Designing a nanobody against a bacterial RelE/ParE family toxin

The target is a type II toxin-antitoxin system toxin of the RelE/ParE family, from bacteria.

Target sequence, numbered from 1 along the chain: MTGSMQIAFLETAQGELDGAIEYYNRERHSLGDEFLIEVLRALDRIAAFPEAWPQFSTRTRRCLLKRFPYGIIYQYSGNSILVIAVAHLHRKPDYWKRRHRV

Starting nanobody, also numbered straight through from 1: QVQLQESGGGLVQAGGSLRLSCAASAASLSIDVMGWYRQAPGKERAAAAAAAADGGTGAADSVKGRFTISRDNAKNTVYLQMNSLKPEDTAVYYCAASLRLSLGKRYWGQGTQVTVSS

Predicted structure:
Amino acid sequence: MTGSMQIAFLETAQGELDGAIEYYNRERHSLGDEFLIEVLRALDRIAAFPEAWPQFSTRTRRCLLKRFPYGIIYQYSGNSILVIAVAHLHRKPDYWKRRHRV
Amino acid sequence: QVQLQESGGGLVQAGGSLRLSCAASAASLSIDVMGWYRQAPGKERAAAAAAAADGGTGAADSVKGRFTISRDNAKNTVYLQMNSLKPEDTAVYYCAASLRLSLGKRYWGQGTQVTVSS
Repeated sequence: MTGSMQIAFLETAQGELDGAIEYYNRERHSLGDEFLIEVLRALDRIAAFPEAWPQFSTRTRRCLLKRFPYGIIYQYSGNSILVIAVAHLHRKPDYWKRRHRV
Repeated sequence: QVQLQESGGGLVQAGGSLRLSCAASAASLSIDVMGWYRQAPGKERAAAAAAAADGGTGAADSVKGRFTISRDNAKNTVYLQMNSLKPEDTAVYYCAASLRLSLGKRYWGQGTQVTVSS
């Protein structure tokens, strides 16, 4: 669809996603694939209602995964979603704030 | 494929309340997220609130604390309780829904007018 929501990842957020997938695959066969599916479901929800998920900072919002202790931290501007972090909920919450480019 | 029926709009005085309802009818019931957008005169349609099938909810900053979304999964129905209404809340309110694994594609209702007089 032309004019659809565009989604991009910061390099470090992509690294977090890839690392989490690898971690869960080492814990159990195909568990990382299940994690990816949950991330994709969260991105669907973000794309469908980008301004409806709880604010995380003045410029970011967080959409939680149900099955894994992770949240998708993102910025929404115009027709674009920028994923800032794929963040484990038990990690220090502010370390990624310096990543944003928008 | 997905038909959305809104109800509950109308005219209300500032400070008042309204409750919107939206029921989804679909042969396949893989609806993952339902919610509300609104479009004020002369403005772009913007998300107001959303509820996911697994219980997650949220609201836009401009309505947070005043609007509460709830969802009855058995009825495929979402409700928007709007309290402390302001003239700035005057808009057409559209129910929207997205199916599981649809990459954010939205289905829309026809809209219901909410008018808040001062």

Every structure and every effect on binding described here was computed, by a structure prediction model that scores the interface; nothing was measured.

1. Problem: Two positions in the nanobody's third loop, CDR3, change together: asparagine in place of Ser98 and isoleucine in place of Gly104. Can this loop take bulkier side chains? Solution: This variant is far inferior to the starting design by the score, and neither change is kept. In the start, Ser98 only grazes the target's Ala48, while the backbone of Gly104 hydrogen-bonds to the target's Asp44. With both changes, the model no longer settles on a confident placement. Isoleucine is much larger than glycine and may not fit so close to the target, though the pair cannot be separated.

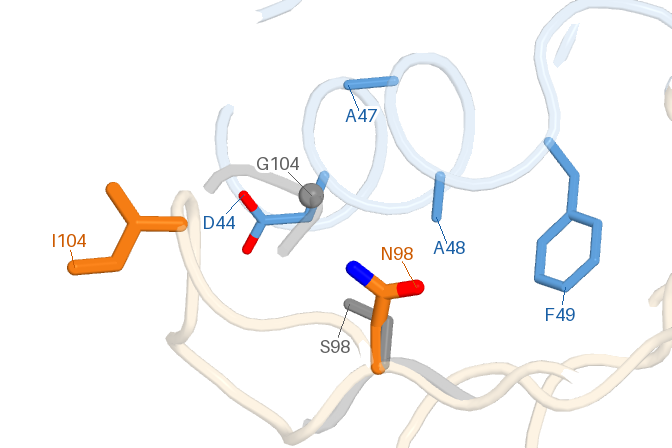
Asparagine in place of Ser98 and isoleucine in place of Gly104 (new side chains orange, old ones gray), laid onto the earlier design's pose, with the target's Asp44, Ala47, Ala48 and Phe49 in blue. Here and below, any dashes link polar atoms that lie close in one sampled model; some don't hold up in repeat predictions, and the text doesn't count them.

2. Problem: Glutamine replaces Ala59, at the end of CDR2, and phenylalanine replaces Leu101 in CDR3. What do a longer polar side chain and an aromatic ring bring? Solution: The variant is superior by the score and becomes the current lead, carrying both changes. Residue 59 keeps its backbone-to-backbone hydrogen bond with the target's Ala52. Residue 101 keeps its backbone hydrogen bond to Asp44, and its new ring also lies against the target's Ile37 and Arg41, which leucine did not do. The larger aromatic surface probably helps, but the two changes share the credit.

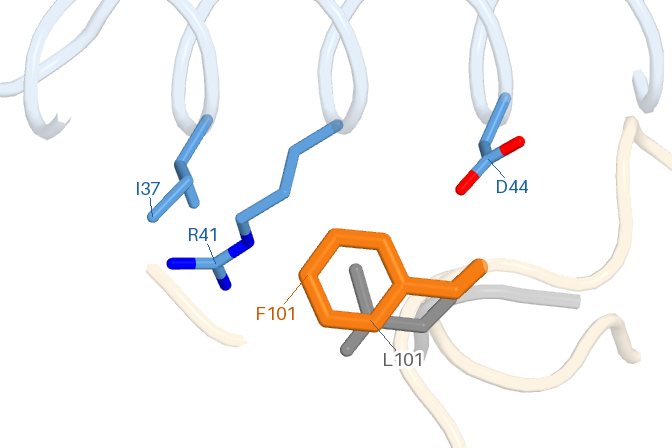
Phenylalanine in place of Leu101, with the target's Ile37, Arg41 and Asp44.

3. Problem: Three changes fall in the first two loops: phenylalanine in place of Asp32 (CDR1), histidine in place of Ala50 and glutamate in place of Asp54 (both CDR2). Can the interface absorb them? Solution: It is far inferior by the score, and the lead stands. Before the changes, Asp32 forms salt bridges with the target's Arg41 and Arg45, Ala50 nestles against Phe49 and Trp53, and Asp54 pairs with Arg45 and contacts Lys66. Afterwards no reliable placement is predicted. Phenylalanine has no charge to offer the two arginines, a likely part of the loss, although three changes are mixed here.

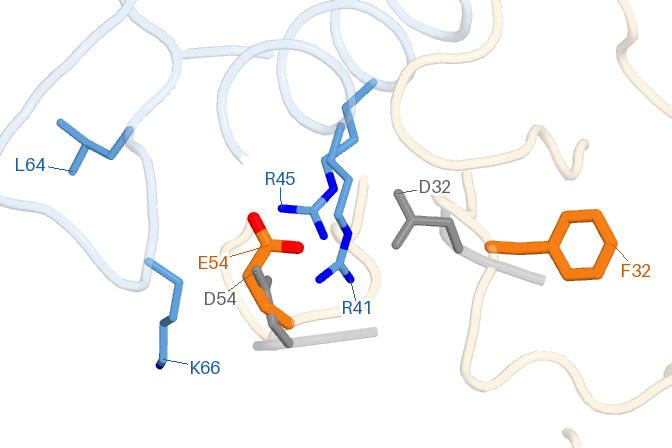
Phenylalanine in place of Asp32 and glutamate in place of Asp54, laid onto the earlier design's pose, with the target's Arg41, Arg45, Leu64 and Lys66.

4. Problem: Glycine replaces Ala50 in CDR2, while in CDR3 alanine replaces Ser98 and tyrosine replaces Gly104. Does trimming one loop and filling another pay? Solution: By the score this variant is far inferior, so nothing carries forward. The nanobody shifts on the target. Gly50 merely brushes Phe49 and Ala52, where Ala50 had packed against Phe49 and Trp53. Ala98 makes no steady contact. Tyr104 does keep the backbone hydrogen bond to Asp44, yet Asp32 loses its salt bridge with Arg41. Glycine's missing methyl group may weaken the greasy contact, but the shift cannot be pinned on one change.

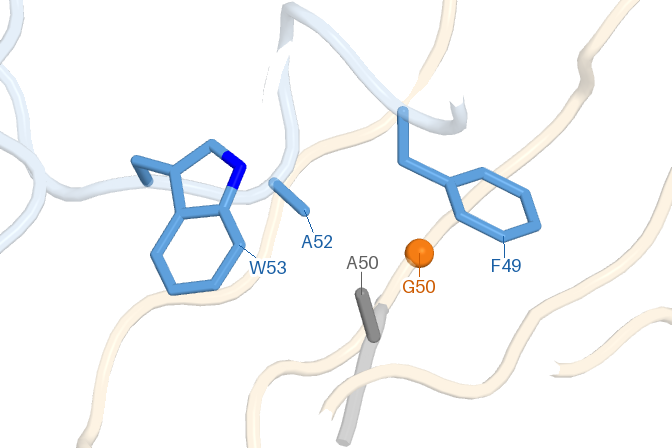
Glycine in place of Ala50, with the target's Phe49, Ala52 and Trp53.

5. Problem: Asparagine replaces Asp54 in CDR2, lysine replaces Ser98 and leucine replaces Gly104, both in CDR3. Will the interface hold? Solution: Far inferior again by the score, with no dependable placement, and the current lead is unchanged. Asp54 had paired with the target's Arg45 and touched Lys66; Ser98 and Gly104 had made only light side-chain contacts near Ala48 and Asp44. One possible reason is size at position 104, where leucine, like isoleucine and tyrosine before it, is far bulkier than glycine. The three changes remain entangled.

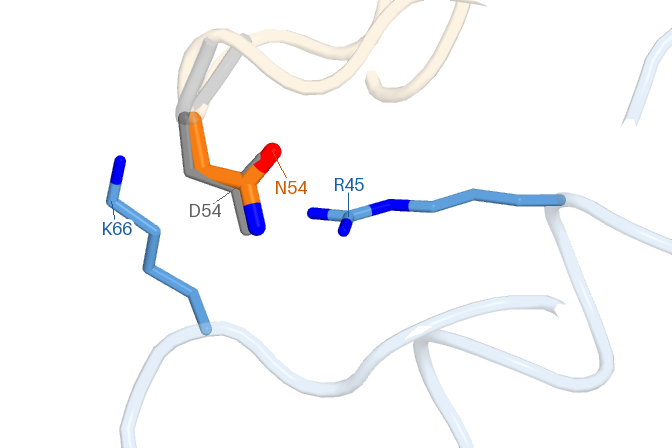
Asparagine in place of Asp54, laid onto the earlier design's pose, with the target's Arg45 and Lys66.

6. Problem: A single change, lysine in place of Arg106, sits near the end of CDR3. Does it matter which basic residue is there? Solution: Hardly; the variant is level with the lead by the score, and the arginine stays for now. The arginine side chain hydrogen-bonds to the backbone of the target's Ala47 and Ala48 and rests on Ala48. Lysine keeps the Ala48 contacts and gives up the one to Ala47. Both side chains are long and positively charged, which probably explains the tie.

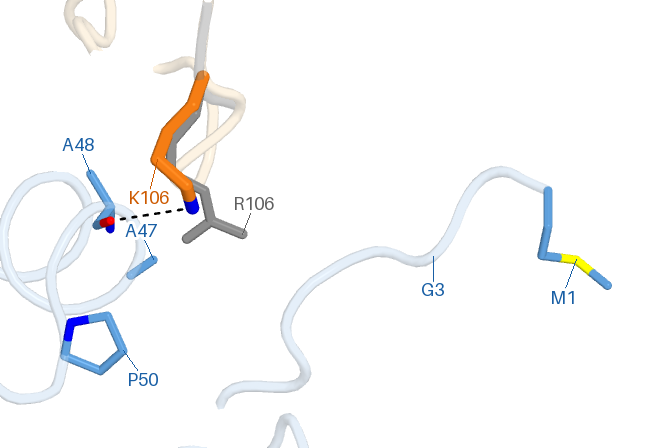
Lysine in place of Arg106, with the target's Met1, Gly3, Ala47, Ala48 and Pro50.

7. Problem: Phenylalanine replaces Thr57 and alanine replaces Gly58 in CDR2, while proline replaces Arg106 in CDR3. Can new CDR2 bulk stand in for the arginine? Solution: This one is far inferior by the score and is dropped. Phe57 does no more than Thr57 did, skimming Trp53, although Ala58 now packs against the target's Ala52 and Trp53. Pro106 has no steady contact. Salt bridges from Asp32 to Arg41 and from Asp61 to Arg61 also vanish. Proline's side chain cannot make the arginine's hydrogen bonds, a plausible contributor among three changes.

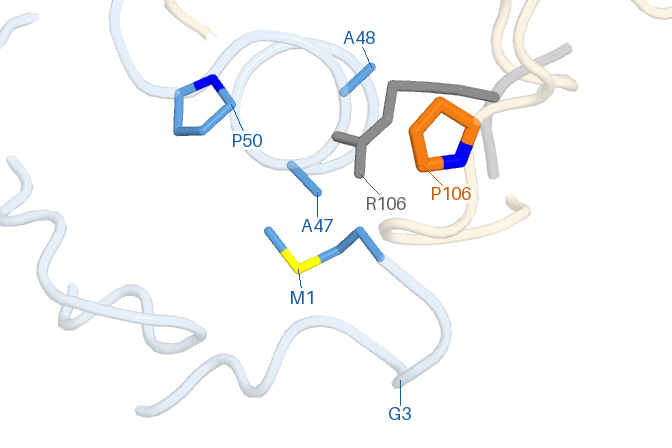
Proline in place of Arg106, with the target's Met1, Gly3, Ala47, Ala48 and Pro50.

8. Problem: Aspartate replaces Val33 in CDR1, and in CDR3 isoleucine replaces Ala96 and tyrosine replaces Arg100. How does the patch around the target's Phe49 respond? Solution: The result is far inferior by the score, with no trustworthy placement, so the lead remains. Val33 had packed on Arg45 and Phe49, Ala96 on Phe49, and Arg100 on Arg41 despite their like charges. Putting a charged side chain where greasy valine met an aromatic ring is a likely cost, but this variant does not isolate it.

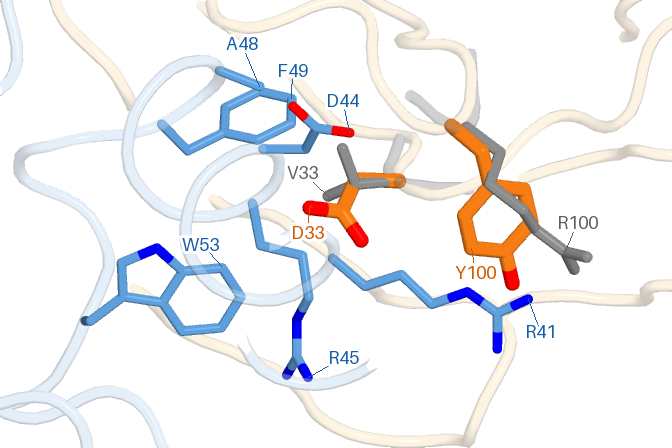
Aspartate in place of Val33 and tyrosine in place of Arg100, with the target's Arg41, Asp44, Arg45, Ala48, Phe49 and Trp53.

9. Problem: Glutamate replaces Asp32 in CDR1, tryptophan replaces Asp54 in CDR2, and lysine again replaces Arg106 in CDR3. Is it worth trading one acid for a large ring? Solution: Yes, in combination: the variant is superior by the score, and all three changes enter the new lead. Glu32 keeps both salt bridges, to Arg41 and Arg45, and now packs on them too. Trp54 gives up the pairing with Arg45 and the backbone hydrogen bond to Lys66, but covers Arg45, Leu64 and Lys66. Lys106 behaves as before. The broad ring over greasy Leu64 may help, though the gain belongs to the set.

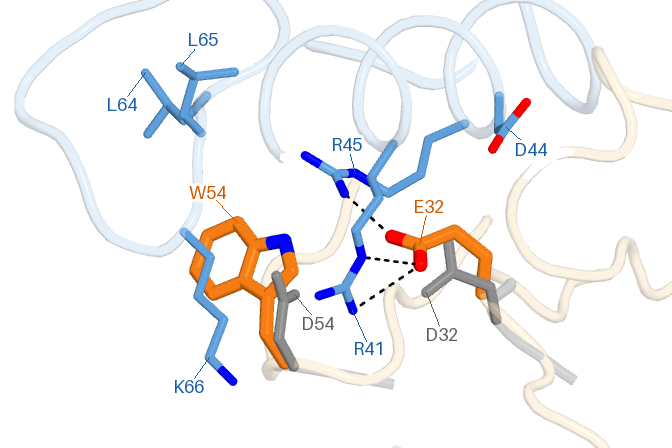
Glutamate in place of Asp32 and tryptophan in place of Asp54, with the target's Arg41, Asp44, Arg45, Leu64, Leu65 and Lys66.

10. Problem: Glycine takes the place of Glu32 in CDR1, and nothing else changes. How much rests on this side chain? Solution: A great deal, it seems: the variant is far inferior by the score, and Glu32 stays. The glutamate had both paired with and packed on the target's Arg41 and Arg45; without it, no confident placement is found. Glycine has no charge to set against two arginines, and here the loss traces to one change.

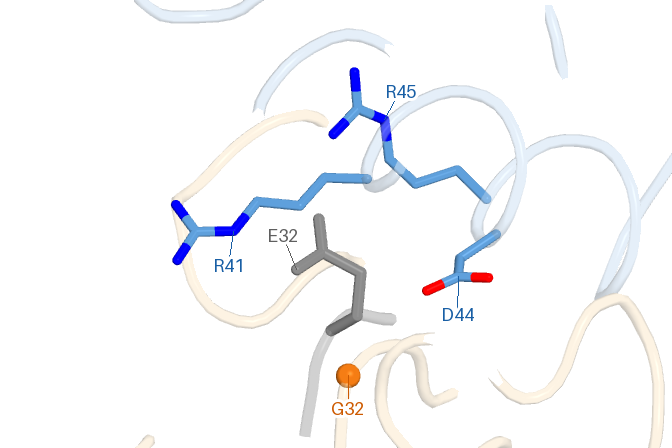
Glycine in place of Glu32, with the target's Arg41, Asp44 and Arg45.

11. Problem: Lysine replaces Arg100 in CDR3, beside the target's Arg41. Does one positive charge serve as well as another? Solution: About equally, since the two are level by the score and the lead keeps its arginine. Lysine still packs on Arg41 and still sets a like charge near it. With charge and length so similar, little difference would be expected.

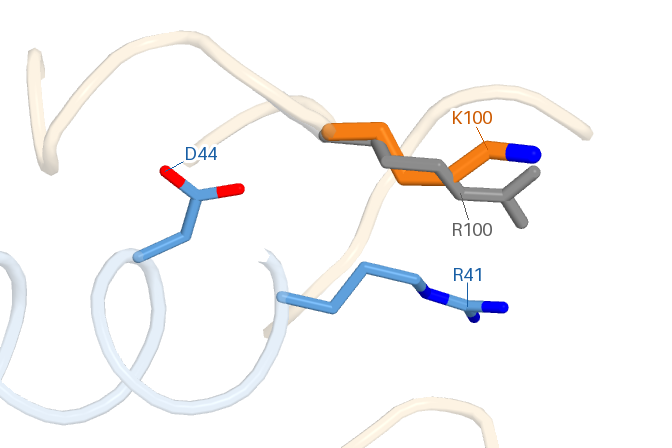
Lysine in place of Arg100, with the target's Arg41 and Asp44.

12. Problem: Proline replaces Val33 (CDR1), glutamine replaces Ala52 (CDR2) and glutamate replaces Leu99 (CDR3). Do added polar groups strengthen the interface? Solution: Not here; the variant is far inferior by the score and is set aside. Pro33 still packs on Arg45 and Phe49 but leaves Trp53. Gln52 actually gains, hydrogen-bonding to Arg45 and packing on it and Trp53. Glu99 loses Leu99's faint touch on Asp44, and Glu32 no longer packs on Arg41. These contacts do not account for so large a drop; an acid brought near the target's acidic Asp44 may add to it.

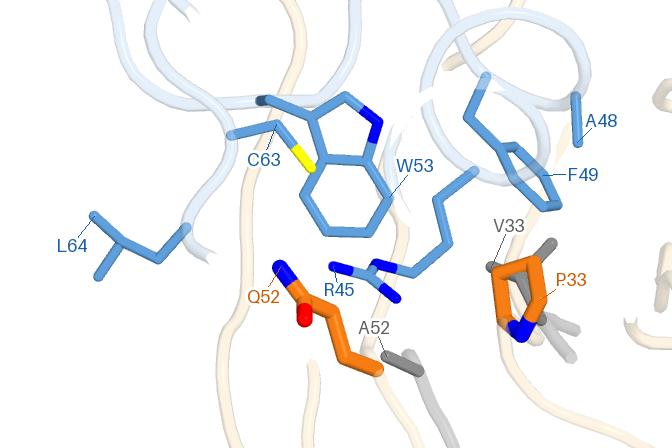
Proline in place of Val33 and glutamine in place of Ala52, with the target's Arg45, Ala48, Phe49, Trp53, Cys63 and Leu64.

13. Problem: In CDR3, phenylalanine replaces Ser98 and glycine replaces Leu103. Can bulk move from one end of the loop to the other? Solution: It is far inferior by the score, and the lead holds. Ser98 had skimmed the target's Ala48, and the backbone of Leu103 had hydrogen-bonded to Asp44. Now no placement is predicted with confidence. Phenylalanine may simply be too large beside Ala48, but the glycine could be equally at fault.

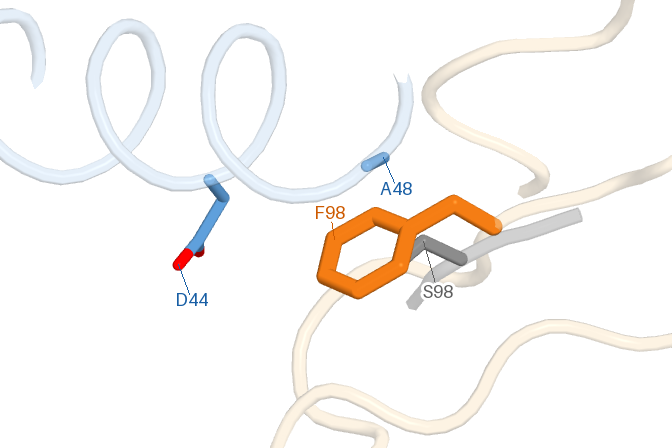
Phenylalanine in place of Ser98, with the target's Asp44 and Ala48.

14. Problem: Aspartate replaces Gly56 in CDR2, alone. Does an acid at the edge of the interface do anything? Solution: It does; the variant is superior by the score and becomes the new lead. Gly56 had only grazed the target's Trp53, and Asp56 grazes Trp53 and Leu64. Nearby, Trp54 gains packing on Leu65 and loses it on Arg45. Contacts this light explain little. The added negative charge may suit a surface rich in arginine and lysine, although no salt bridge appears.

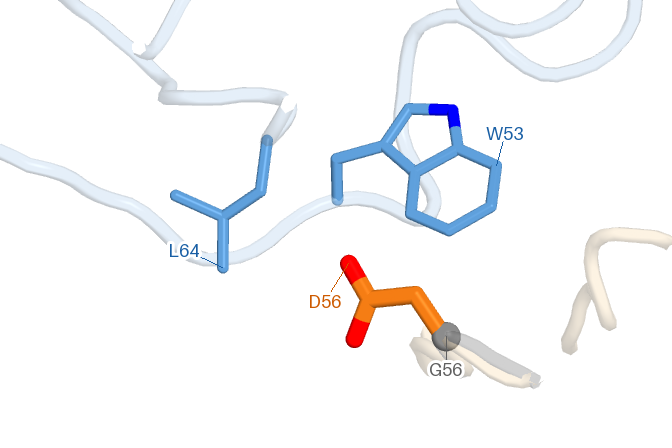
Aspartate in place of Gly56, with the target's Trp53 and Leu64.

15. Problem: Tyrosine replaces Glu32 in CDR1 and methionine replaces Gln59 in CDR2. Can an aromatic ring do the glutamate's work? Solution: The variant is far inferior by the score, with no confident placement, and neither change is kept. Glu32 had held Arg41 and Arg45, while Gln59 had bonded backbone to backbone with the target's Ala52. Tyrosine is neutral and cannot form the salt bridges, in line with the glycine result at this position, though methionine may share the blame.

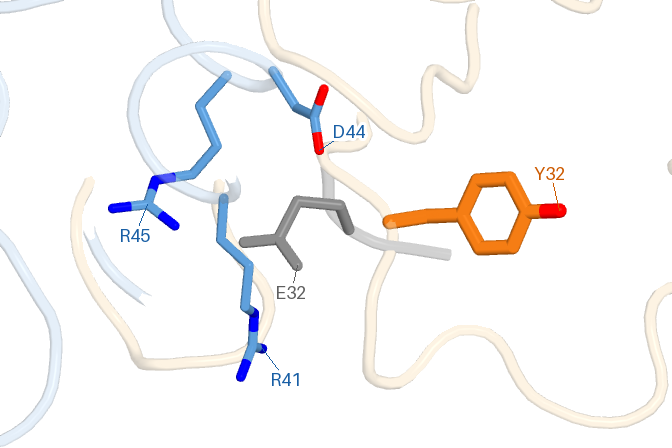
Tyrosine in place of Glu32, laid onto the earlier design's pose, with the target's Arg41, Asp44 and Arg45.

16. Problem: Three CDR3 changes arrive together: methionine in place of Ala96, glutamate in place of Ser98 and asparagine in place of Ser102. Does the loop still sit well? Solution: No; this is far inferior by the score, the pose shifts, and the lead is retained. Met96 packs on Phe49 just as alanine did. Glu98, however, sits near the target's Asp44 with the same charge, and Asn102 loses the backbone hydrogen bond that Ser102 made to Asp44. Glu32 also loses its contacts with Arg41. Repulsion between the two acids is a reasonable suspect, not an isolated one.

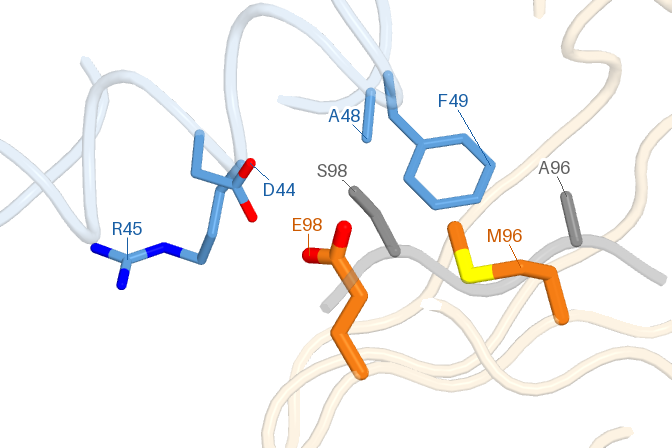
Methionine in place of Ala96 and glutamate in place of Ser98, with the target's Asp44, Arg45, Ala48 and Phe49.

17. Problem: Asparagine replaces Arg100 in CDR3, removing a positive charge beside the target's Arg41. Is that charge needed? Solution: Apparently not, as the variant is on a par with the lead by the score; the arginine remains. Asn100 only brushes Arg41 and Asp44, and Glu32 loses its salt bridge with Arg41. Relief from the like charges may offset the lost contacts.

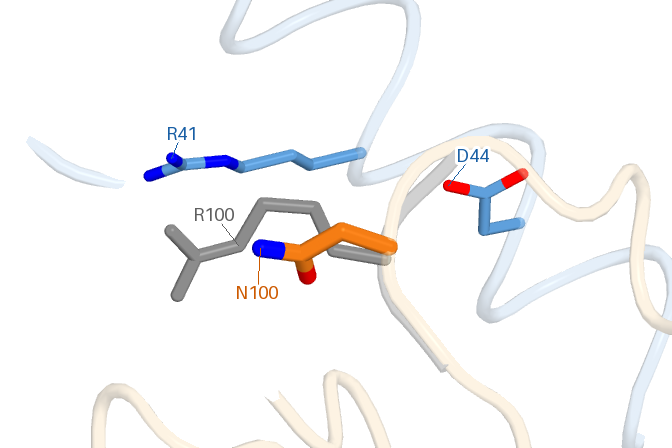
Asparagine in place of Arg100, with the target's Arg41 and Asp44.

18. Problem: Methionine replaces Gly35 in CDR1, and aspartate returns in place of Trp54 in CDR2. Is the old salt bridge as good as the ring? Solution: In this pairing it is far inferior by the score, and the lead is unchanged. Asp54 regains its salt bridge with Arg45 and still packs on Lys66, but leaves Leu64 and Leu65. Met35 packs on Ala48 and Phe49, while Val33 moves off Phe49 and Trp53. Aspartate is too small and polar to replace the ring's greasy cover, yet the methionine may matter as much.

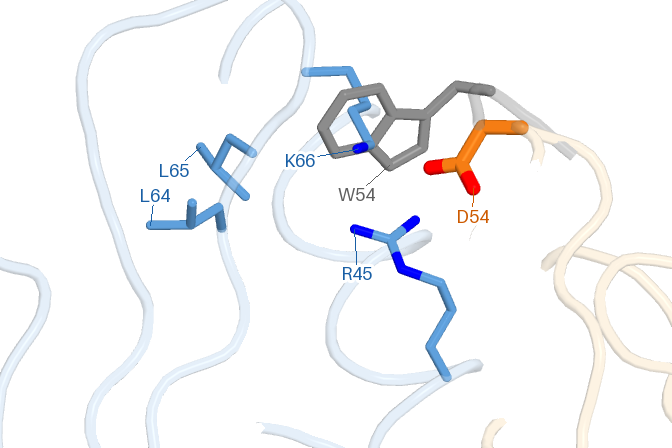
Aspartate in place of Trp54, with the target's Arg45, Leu64, Leu65 and Lys66.

The best design overall is the lead set by aspartate at position 56. It differs from the start by Glu32, Trp54, Asp56, Gln59, Phe101 and Lys106, and is far superior to it by the score.

Final nanobody: QVQLQESGGGLVQAGGSLRLSCAASAASLSIEVMGWYRQAPGKERAAAAAAAAWGDTGQADSVKGRFTISRDNAKNTVYLQMNSLKPEDTAVYYCAASLRFSLGKKYWGQGTQVTVSS

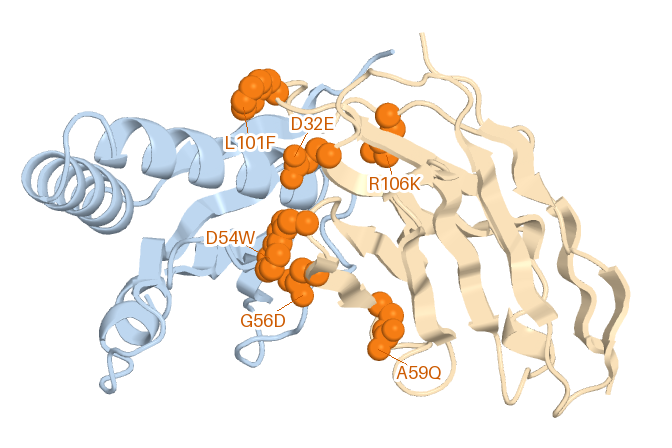
The whole final complex, with the target in pale blue, the nanobody in pale orange, and the side chains that differ from the start as orange spheres.

What does this target want from a binder? The predictions favor an acid at position 32, facing the target's Arg41 and Arg45: aspartate and glutamate both serve, and removing the side chain alone is enough to lose the pose. They favor a broad aromatic at 54, over Leu64, Leu65 and Lys66, and another at 101, against Ile37, Leu40 and Arg41, though both arrived alongside other changes. Aspartate at 56 helps by itself, for reasons the contacts barely show.

Around Phe49 and Trp53, the small greasy residues Val33 and Ala50 look worth keeping, as does Ala96 against Phe49; every variant that altered them fell far behind, always with other changes present. Position 106 suits a long basic side chain, arginine or lysine, that reaches the backbone of Ala48. Position 100 is forgiving.

Residues 101 to 103 offer backbone hydrogen bonds to Asp44, so that stretch is best disturbed little. Avoid bulk at Gly104, and be wary of replacing Ser98, particularly with an acid near Asp44. Those last warnings rest on grouped changes, so they are cautions, not rules.